# Designing a nanobody against a Streptomyces Imm50 family immunity protein

The target was an Imm50 family immunity protein from Streptomyces. The site lay across a set of β-strands and nearby loops, and mixed aromatic side chains with acidic and basic ones.

Target sequence: MSASDWPELLTDPGAVTDLFAAAPDLADCGLFYLHVDDRETGVVTLGFELDRLPDHPLPEWTEKGLNAFEMFLSFTGVSDLRIDGWTFAPKDVVALERDPDGGMRVRISGPGECVAFGARAAGLVKAKAYLASRGE

Starting nanobody (VHH) sequence: QVQLQESGGGLVEAGGSLRLSCLGSGLTDRIHRMGWFRQAPGKEREFVASIRLNGGRTNYADSVKGRFTISRDNAKNTVYLQMSSLKPEDTAVYYCAGDEFPGDDVWGQGTQVTVSS

Predicted complex (target, then binder):
Amino acid sequence: MSASDWPELLTDPGAVTDLFAAAPDLADCGLFYLHVDDRETGVVTLGFELDRLPDHPLPEWTEKGLNAFEMFLSFTGVSDLRIDGWTFAPKDVVALERDPDGGMRVRISGPGECVAFGARAAGLVKAKAYLASRGE
Amino acid sequence: QVQLQESGGGLVEAGGSLRLSCLGSGLTDRIHRMGWFRQAPGKEREFVASIRLNGGRTNYADSVKGRFTISRDNAKNTVYLQMSSLKPEDTAVYYCAGDEFPGDDVWGQGTQVTVSS
Repeated sequence: MSASDWPELLTDPGAVTDLFAAAPDLADCGLFYLHVDDRETGVVTLGFELDRLPDHPLPEWTEKGLNAFEMFLSFTGVSDLRIDGWTFAPKDVVALERDPDGGMRVRISGPGECVAFGARAAGLVKAKAYLASRGE
Repeated sequence: QVQLQESGGGLVEAGGSLRLSCLGSGLTDRIHRMGWFRQAPGKEREFVASIRLNGGRTNYADSVKGRFTISRDNAKNTVYLQMSSLKPEDTAVYYCAGDEFPGDDVWGQGTQVTVSS
């Protein structure tokens, strides 16, 4: 599976493909948010940021001069969650792969870090453009 | 439910300083960024500064870089905006905001800053 094919695993791939001509490699995004909710069914939410707008931004984002983008992917029906080291440093791998049984496996890894879990479904649940500082 | 309350606004002469505070109550683990926006009469609300609640990364509008500093005190659930070298064009109502996932953004009531020449 190529690094740009991950939207195919979402319940609604159009939520991403309407914004991107080719989906970004998630390992090239800043992974800034991890939330685990286990109250009824397991839910993991990952937040990714880009230092650019998507390819097909909403017109108001361009009109307001926004230059950065964040998106949140929520995974439901989570099983076998392992967290073995976590920082907000860049990741080497962020991979979503279809399981033989119809679900999916998520793996996030970097030096001394690994998060892995199974999920029944995934979706883009929030996307937002914003203004990030222009540094030197 | 998250509620935000700003304080510290007032009247100050050009070149002066003010420190705005934003006290959060009912904050949840779903707020990932807090910041300040401002709105002058007859203008659209504009971004001023923000800070991520994990990692502390800050962002500033170009118009305030080098003059304003955003910071936070998690023990007090408070975000600050230290404003210095104030100019008449900084006159506005300043709003504290929090980005909550998955819900809508949360806004305070605003505090007036007036900079006289």

On the target's strands were the aromatic Phe32, Tyr33, Phe72 and Tyr130, the acidic Glu49 and Glu70, and the basic Lys126 and Lys128. Its loops supplied Phe88 and a stretch beginning at Leu131. Residues are numbered sequentially along each chain, without an antibody numbering scheme. None of these binders was made or assayed, so every structure and outcome is a prediction. Each step was built on, and compared with, the best design so far, called the incumbent.

1. The Gly55Thr variant was predicted to bind the target better. Glycine at this CDR2 position had made no lasting contact, whereas threonine lay against target Phe32 and Phe88, and binder Arg52 gained packing against target Glu49. A small side chain probably helped by covering aromatic surface that glycine left bare. The variant became the incumbent.

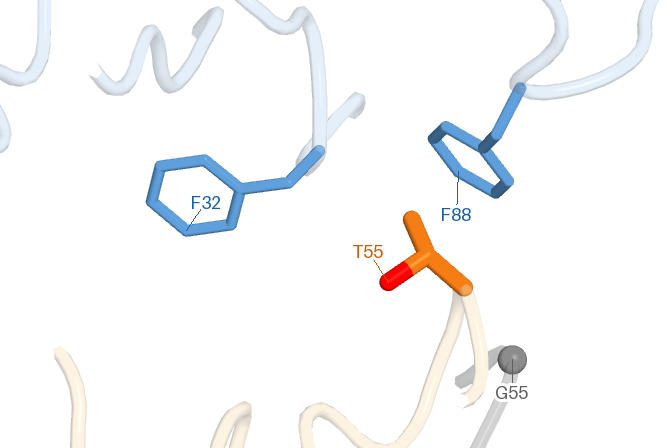
Gly55Thr beside target Phe32 and Phe88, with the old residue in gray, the new side chain in orange and target residues in blue. Throughout, dashed lines are the polar contacts of just the one model drawn; some don't hold up in repeat predictions, and the text doesn't count them.

2. The Arg52Lys variant, set against the incumbent, was a far weaker binder in the prediction. Arg52, in CDR2, had rested on target Phe32, formed salt bridges with Glu49 and Glu70, and hydrogen-bonded to Tyr130. With lysine, the binder could not be placed reliably on the target. Positive charge alone seemed insufficient, perhaps because arginine's flat guanidinium group can span partners that lysine's compact amine cannot.

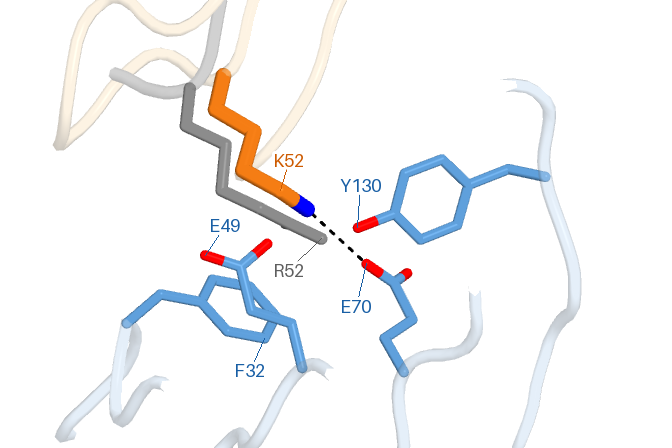
Arg52Lys with target Phe32, Glu49, Glu70 and Tyr130.

3. With His32Arg, the design ranked far below the incumbent in predicted binding. His32, in CDR1, had nestled among target Phe32, Tyr33 and Phe72. The arginine variant gave no trustworthy model of the complex, so its contacts could not be read. A long, charged side chain was plausibly a poor replacement for a ring in this aromatic cluster.

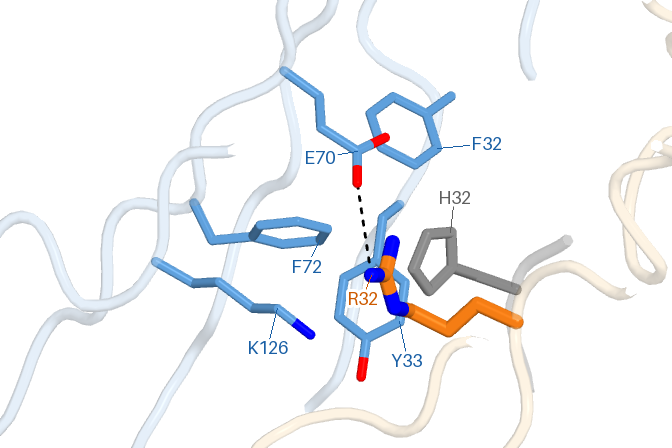
His32Arg with target Phe32, Tyr33, Glu70, Phe72 and Lys126.

4. When Arg52Leu was applied, binding was predicted to weaken sharply. Leucine still touched target Phe32 but gave up the salt bridges to Glu49 and Glu70 and the hydrogen bond to Tyr130. Among other shifts, binder Arg57 lost a salt bridge to target Asp51, while binder His32 gained a hydrogen bond to target Glu70. Hydrophobic contact apparently could not replace arginine's polar network, and Arg52 stayed.

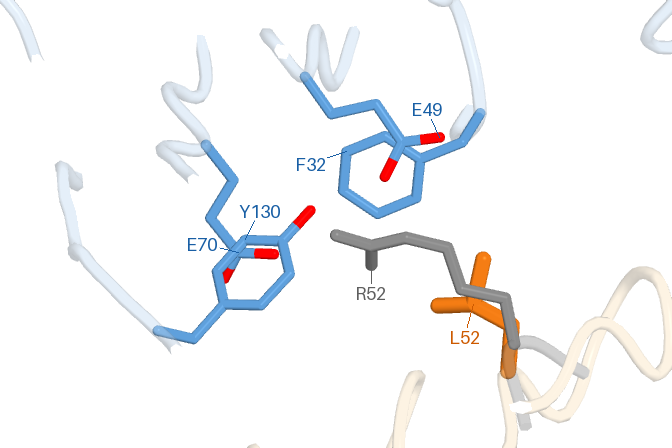
Arg52Leu with target Phe32, Glu49, Glu70 and Tyr130.

5. The His32Tyr variant was computed to bind the target better. Tyrosine preserved histidine's packing against target Phe32, Tyr33 and Phe72, and also reached Glu70, touching it and forming a hydrogen bond. Neighboring binder Arg33 settled against target Tyr130. Tyrosine probably suited this spot because it offered a ring to the aromatic cluster and a hydroxyl to the acid beside it. The substitution was carried forward with Thr55.

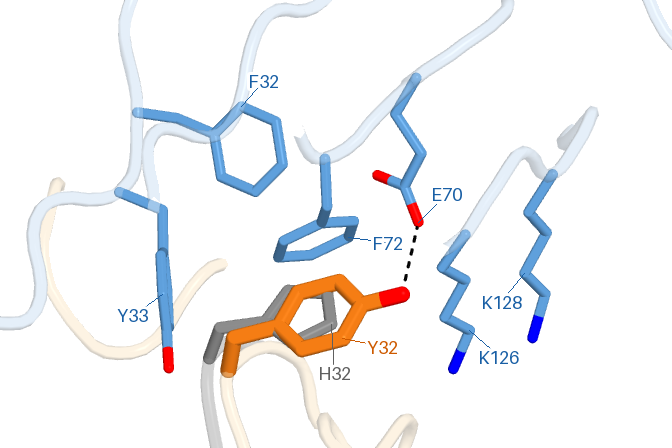
His32Tyr with target Phe32, Tyr33, Glu70, Phe72, Lys126 and Lys128.

6. Compared with the incumbent, the Tyr32Gly variant was predicted to be a much weaker binder. Glycine removed the side chain that had met the target's aromatic cluster and Glu70, and no dependable bound arrangement emerged. This suggested that the ring was an anchor, although added flexibility in CDR1 may also have mattered.

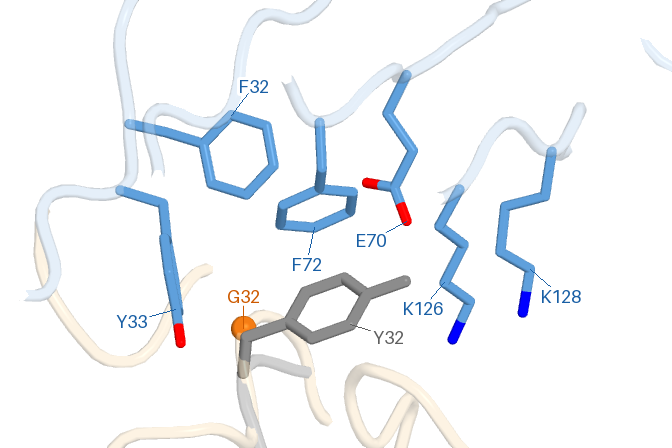
Tyr32Gly with target Phe32, Tyr33, Glu70, Phe72, Lys126 and Lys128.

7. With Arg33Lys, the design ranked alongside the incumbent in predicted binding. Lysine at this CDR1 position maintained the salt bridge to target Glu70. It lost arginine's packing against target Tyr130 but also avoided the like charge of target Lys128, and these effects may have offset each other. The incumbent kept Arg33.

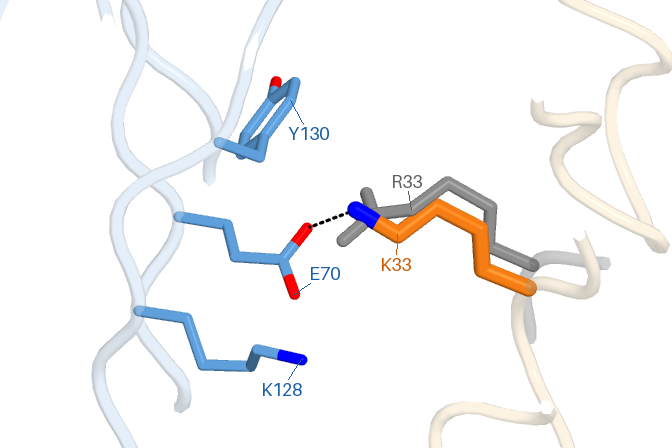
Arg33Lys with target Glu70, Lys128 and Tyr130.

8. When Phe101Tyr was applied, binding was expected to remain about the same. In CDR3, either ring lay against target Thr45, Phe72, Val125 and Lys126, though tyrosine lacked phenylalanine's contact with target Tyr33. The added hydroxyl found no hydrogen-bond partner on the target, which may explain why it brought no benefit. Phe101 remained in the incumbent.

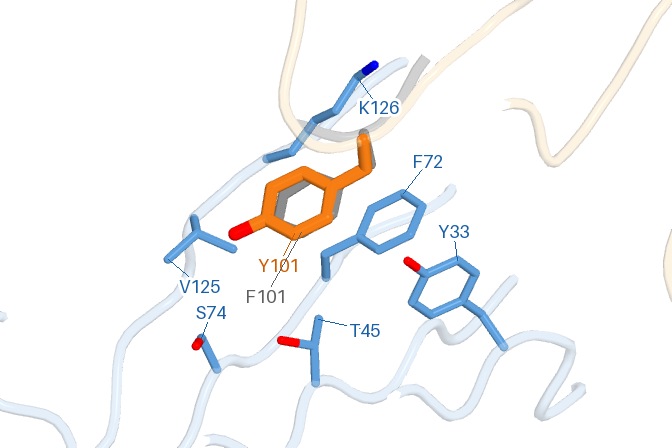
Phe101Tyr with target Tyr33, Thr45, Phe72, Val125 and Lys126.

9. The Asn59Leu variant was predicted to bind the target far worse. Asn59, in CDR2, had lain against target Ala132 and Ser133 and hydrogen-bonded to the Ser133 backbone. With leucine, the binder's position on the target was uncertain. A leucine side chain cannot form hydrogen bonds, so losing this tie to the target loop was a plausible cause.

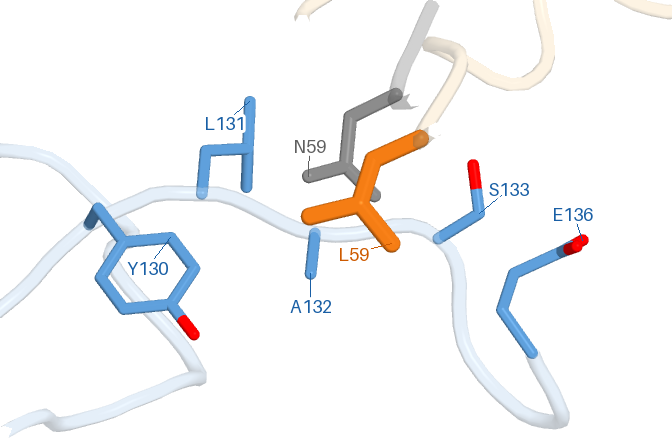
Asn59Leu with target Tyr130, Leu131, Ala132, Ser133 and Glu136.

10. The Tyr32Lys variant, set against the incumbent, was computed to be a far weaker binder. Although lysine could in principle pair with target Glu70, no credible complex was obtained. Together with the arginine and glycine results, this suggested that binder position 32 needed a ring against target Phe32, Tyr33 and Phe72.

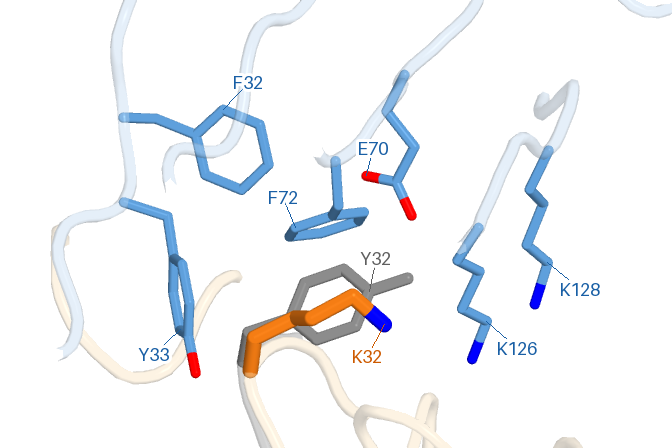
Tyr32Lys with target Phe32, Tyr33, Glu70, Phe72, Lys126 and Lys128.

11. With Arg33Gln, the design fell below the incumbent in predicted binding. Neutral glutamine held no stable contact, forfeiting the salt bridge to target Glu70 and the packing against Tyr130. Binder Thr55 also lost contact with target Phe32, and binder Arg57 its salt bridge to target Asp51. Since lysine had been tolerated, positive charge appeared to be the main requirement here.

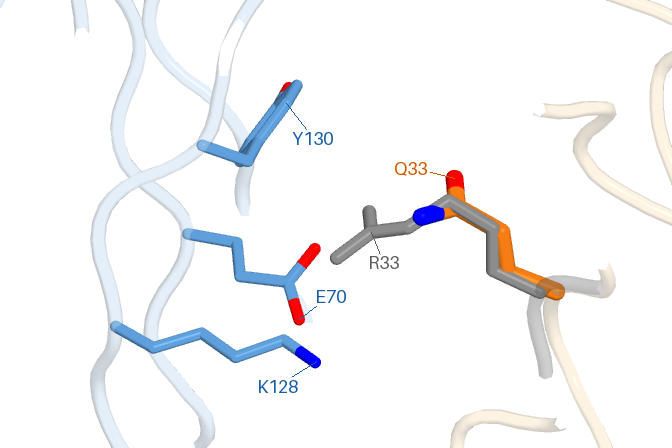
Arg33Gln with target Glu70, Lys128 and Tyr130.

12. When Gly103Ser was applied, modelled binding persisted essentially unchanged. This CDR3 residue hydrogen-bonded to target Lys126 through its own backbone, which serine did as well. The new side chain added no target contact, consistent with the neutral result, and glycine was retained.

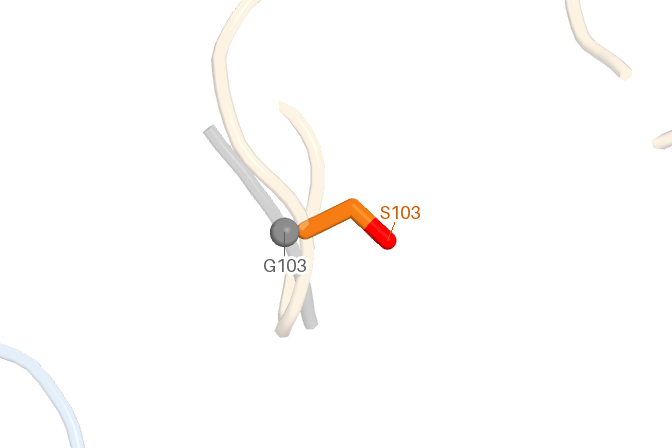
Gly103Ser, with no target residue near enough to be drawn.

13. The Asn54Gln variant was predicted to bind the target better. Asparagine, in CDR2, had touched target Phe88 and hydrogen-bonded to the backbone of target Phe32. Glutamine kept the Phe88 contact, bonded instead to the backbone of target Leu34, and added packing against target Tyr33. The extra methylene probably let the same amide reach further along the strand while covering more aromatic surface. Gln54 joined Tyr32 and Thr55 in the incumbent.

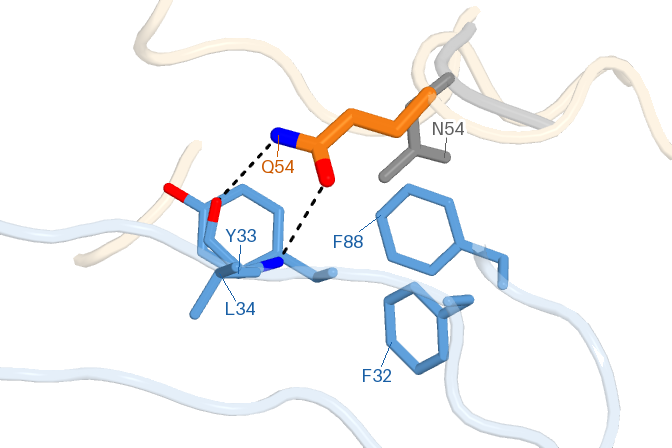
Asn54Gln with target Phe32, Tyr33, Leu34 and Phe88.

14. Against the new incumbent, the Arg52Pro variant was a weaker binder in the prediction. Proline sustained none of arginine's contacts with target Phe32, Glu49, Glu70 and Tyr130, and the backbone of binder Gly103 lost its hydrogen bond to target Lys126. The missing guanidinium network was again the likely cause.

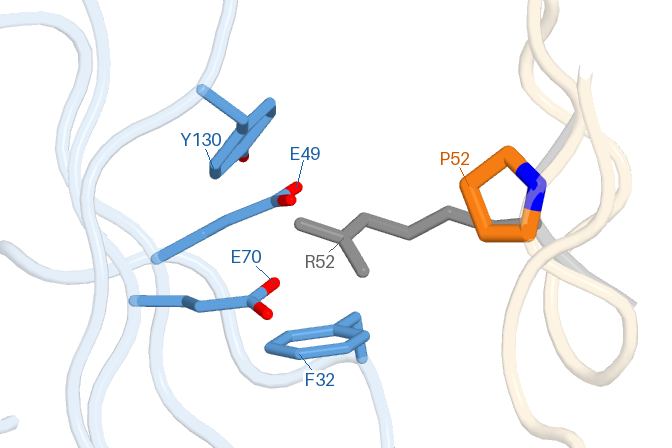
Arg52Pro with target Phe32, Glu49, Glu70 and Tyr130.

15. With Asp99Glu, the design stood level with the incumbent in computed binding. Either acid at this CDR3 position formed a salt bridge with target Lys128 while sitting near the like charge of target Glu70, so extra length seemed to leave the balance intact. Elsewhere, binder Arg30 gained a salt bridge to target Asp37 but also approached the positive target Arg39. Asp99 was kept.

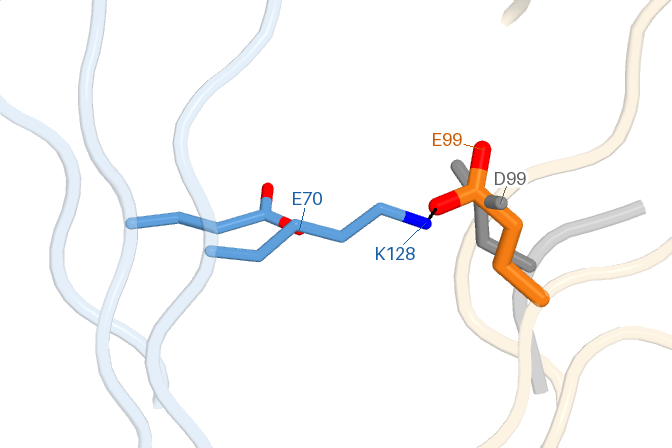
Asp99Glu with target Glu70 and Lys128.

16. When Arg52Leu was applied again, now alongside Tyr32 and Gln54, binding was predicted to weaken. As in step 4, leucine retained only the contact with target Phe32. The setback was less severe this time, but the improved contacts elsewhere apparently did not make the bonds to target Glu49, Glu70 and Tyr130 dispensable.

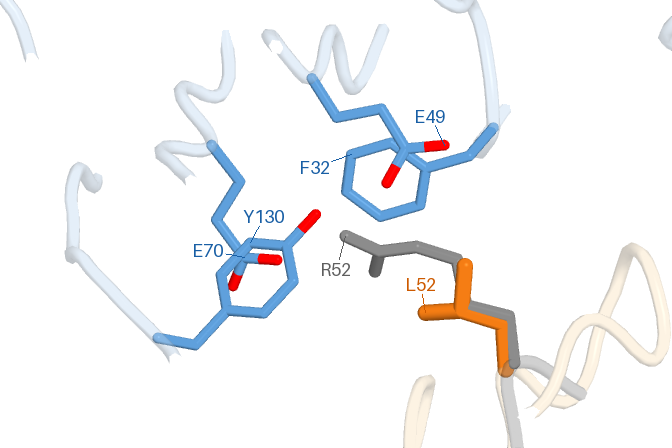
Arg52Leu with target Phe32, Glu49, Glu70 and Tyr130.

17. The Asn59Leu variant, remade from the current incumbent, was predicted to bind the target worse. Unlike in step 9, its contacts could be read. Leucine lay against target Tyr130 and Ala132 but lacked the hydrogen bond to the Ser133 backbone, and binder framework residue Phe47 came away from target Leu131. The new hydrophobic contact seemingly did not repay those losses, and Asn59 stayed.

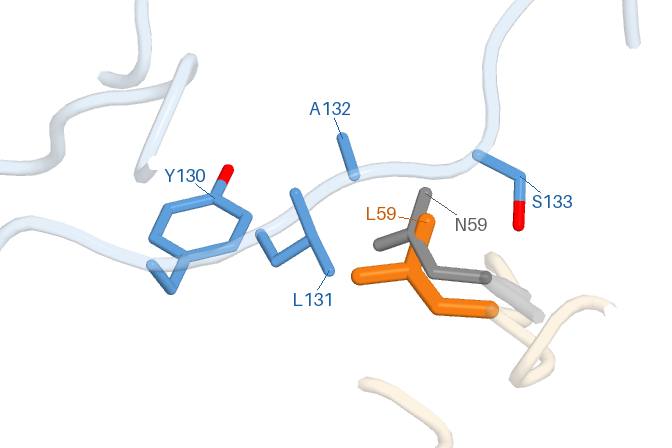
Asn59Leu with target Tyr130, Leu131, Ala132 and Ser133.

18. The variant combining Asp29Pro and Phe101Tyr, set against the incumbent, was predicted to be a stronger binder. In CDR1, Asp29 had only grazed target Tyr33 and His35, whereas proline rested on His35 and hydrogen-bonded to Tyr33 through its own backbone. In CDR3, Tyr101 kept the packing against target Thr45 and Phe72, added Tyr33 and Lys126, and hydrogen-bonded to Tyr33. Contact with target Val125 passed to binder Pro102. Phe101Tyr alone had been neutral on an earlier incumbent, and Asp29Pro was never tried alone, so the gain could not be assigned to either. Both were kept.

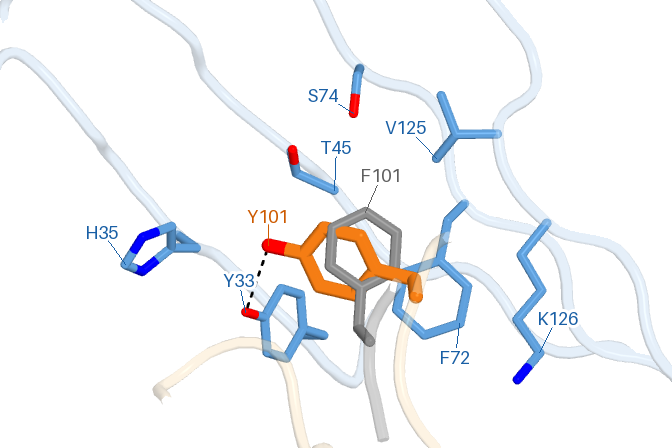
Phe101Tyr with target Tyr33, His35, Thr45, Phe72, Val125 and Lys126.

The best design overall carried Asp29Pro, His32Tyr, Asn54Gln, Gly55Thr and Phe101Tyr. It was predicted to bind far better than the starting nanobody, and its interface was modelled with confidence.

Final sequence: QVQLQESGGGLVEAGGSLRLSCLGSGLTPRIYRMGWFRQAPGKEREFVASIRLQTGRTNYADSVKGRFTISRDNAKNTVYLQMSSLKPEDTAVYYCAGDEYPGDDVWGQGTQVTVSS

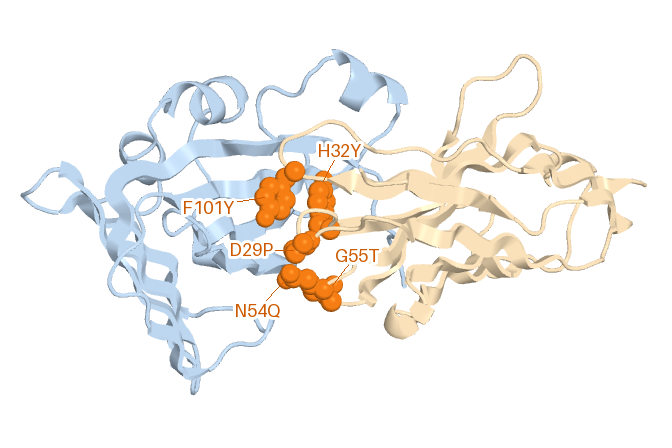
The final complex, with the target in pale blue, the binder in pale orange and the side chains that differ from the start as orange spheres.

The predictions favored a binder that covered the target's aromatic patch while satisfying the acids beside it. Binder positions 32 and 52 appeared central to this. Position 32 called for a ring against target Phe32, Tyr33 and Phe72, preferably tyrosine, which also bonded to Glu70. Position 52 called for arginine, linking target Glu49, Glu70 and Tyr130. At binder position 33, either arginine or lysine supplied the positive charge for target Glu70.

Around that core, the predictions favored binder Gln54 and Thr55 near target Phe88, and binder Asn59 bonded to the backbone of target Ser133. Binder Pro29 and Tyr101 were favored as a pair around target Tyr33. Conservative substitutions at binder positions 99 and 103 preserved the links to target Lys128 and Lys126 and made little difference. The choices to avoid in the binder, by these predictions, were glycine or a flexible cation at 32, lysine, leucine or proline at 52, neutral glutamine at 33, and leucine in place of the amide at 59.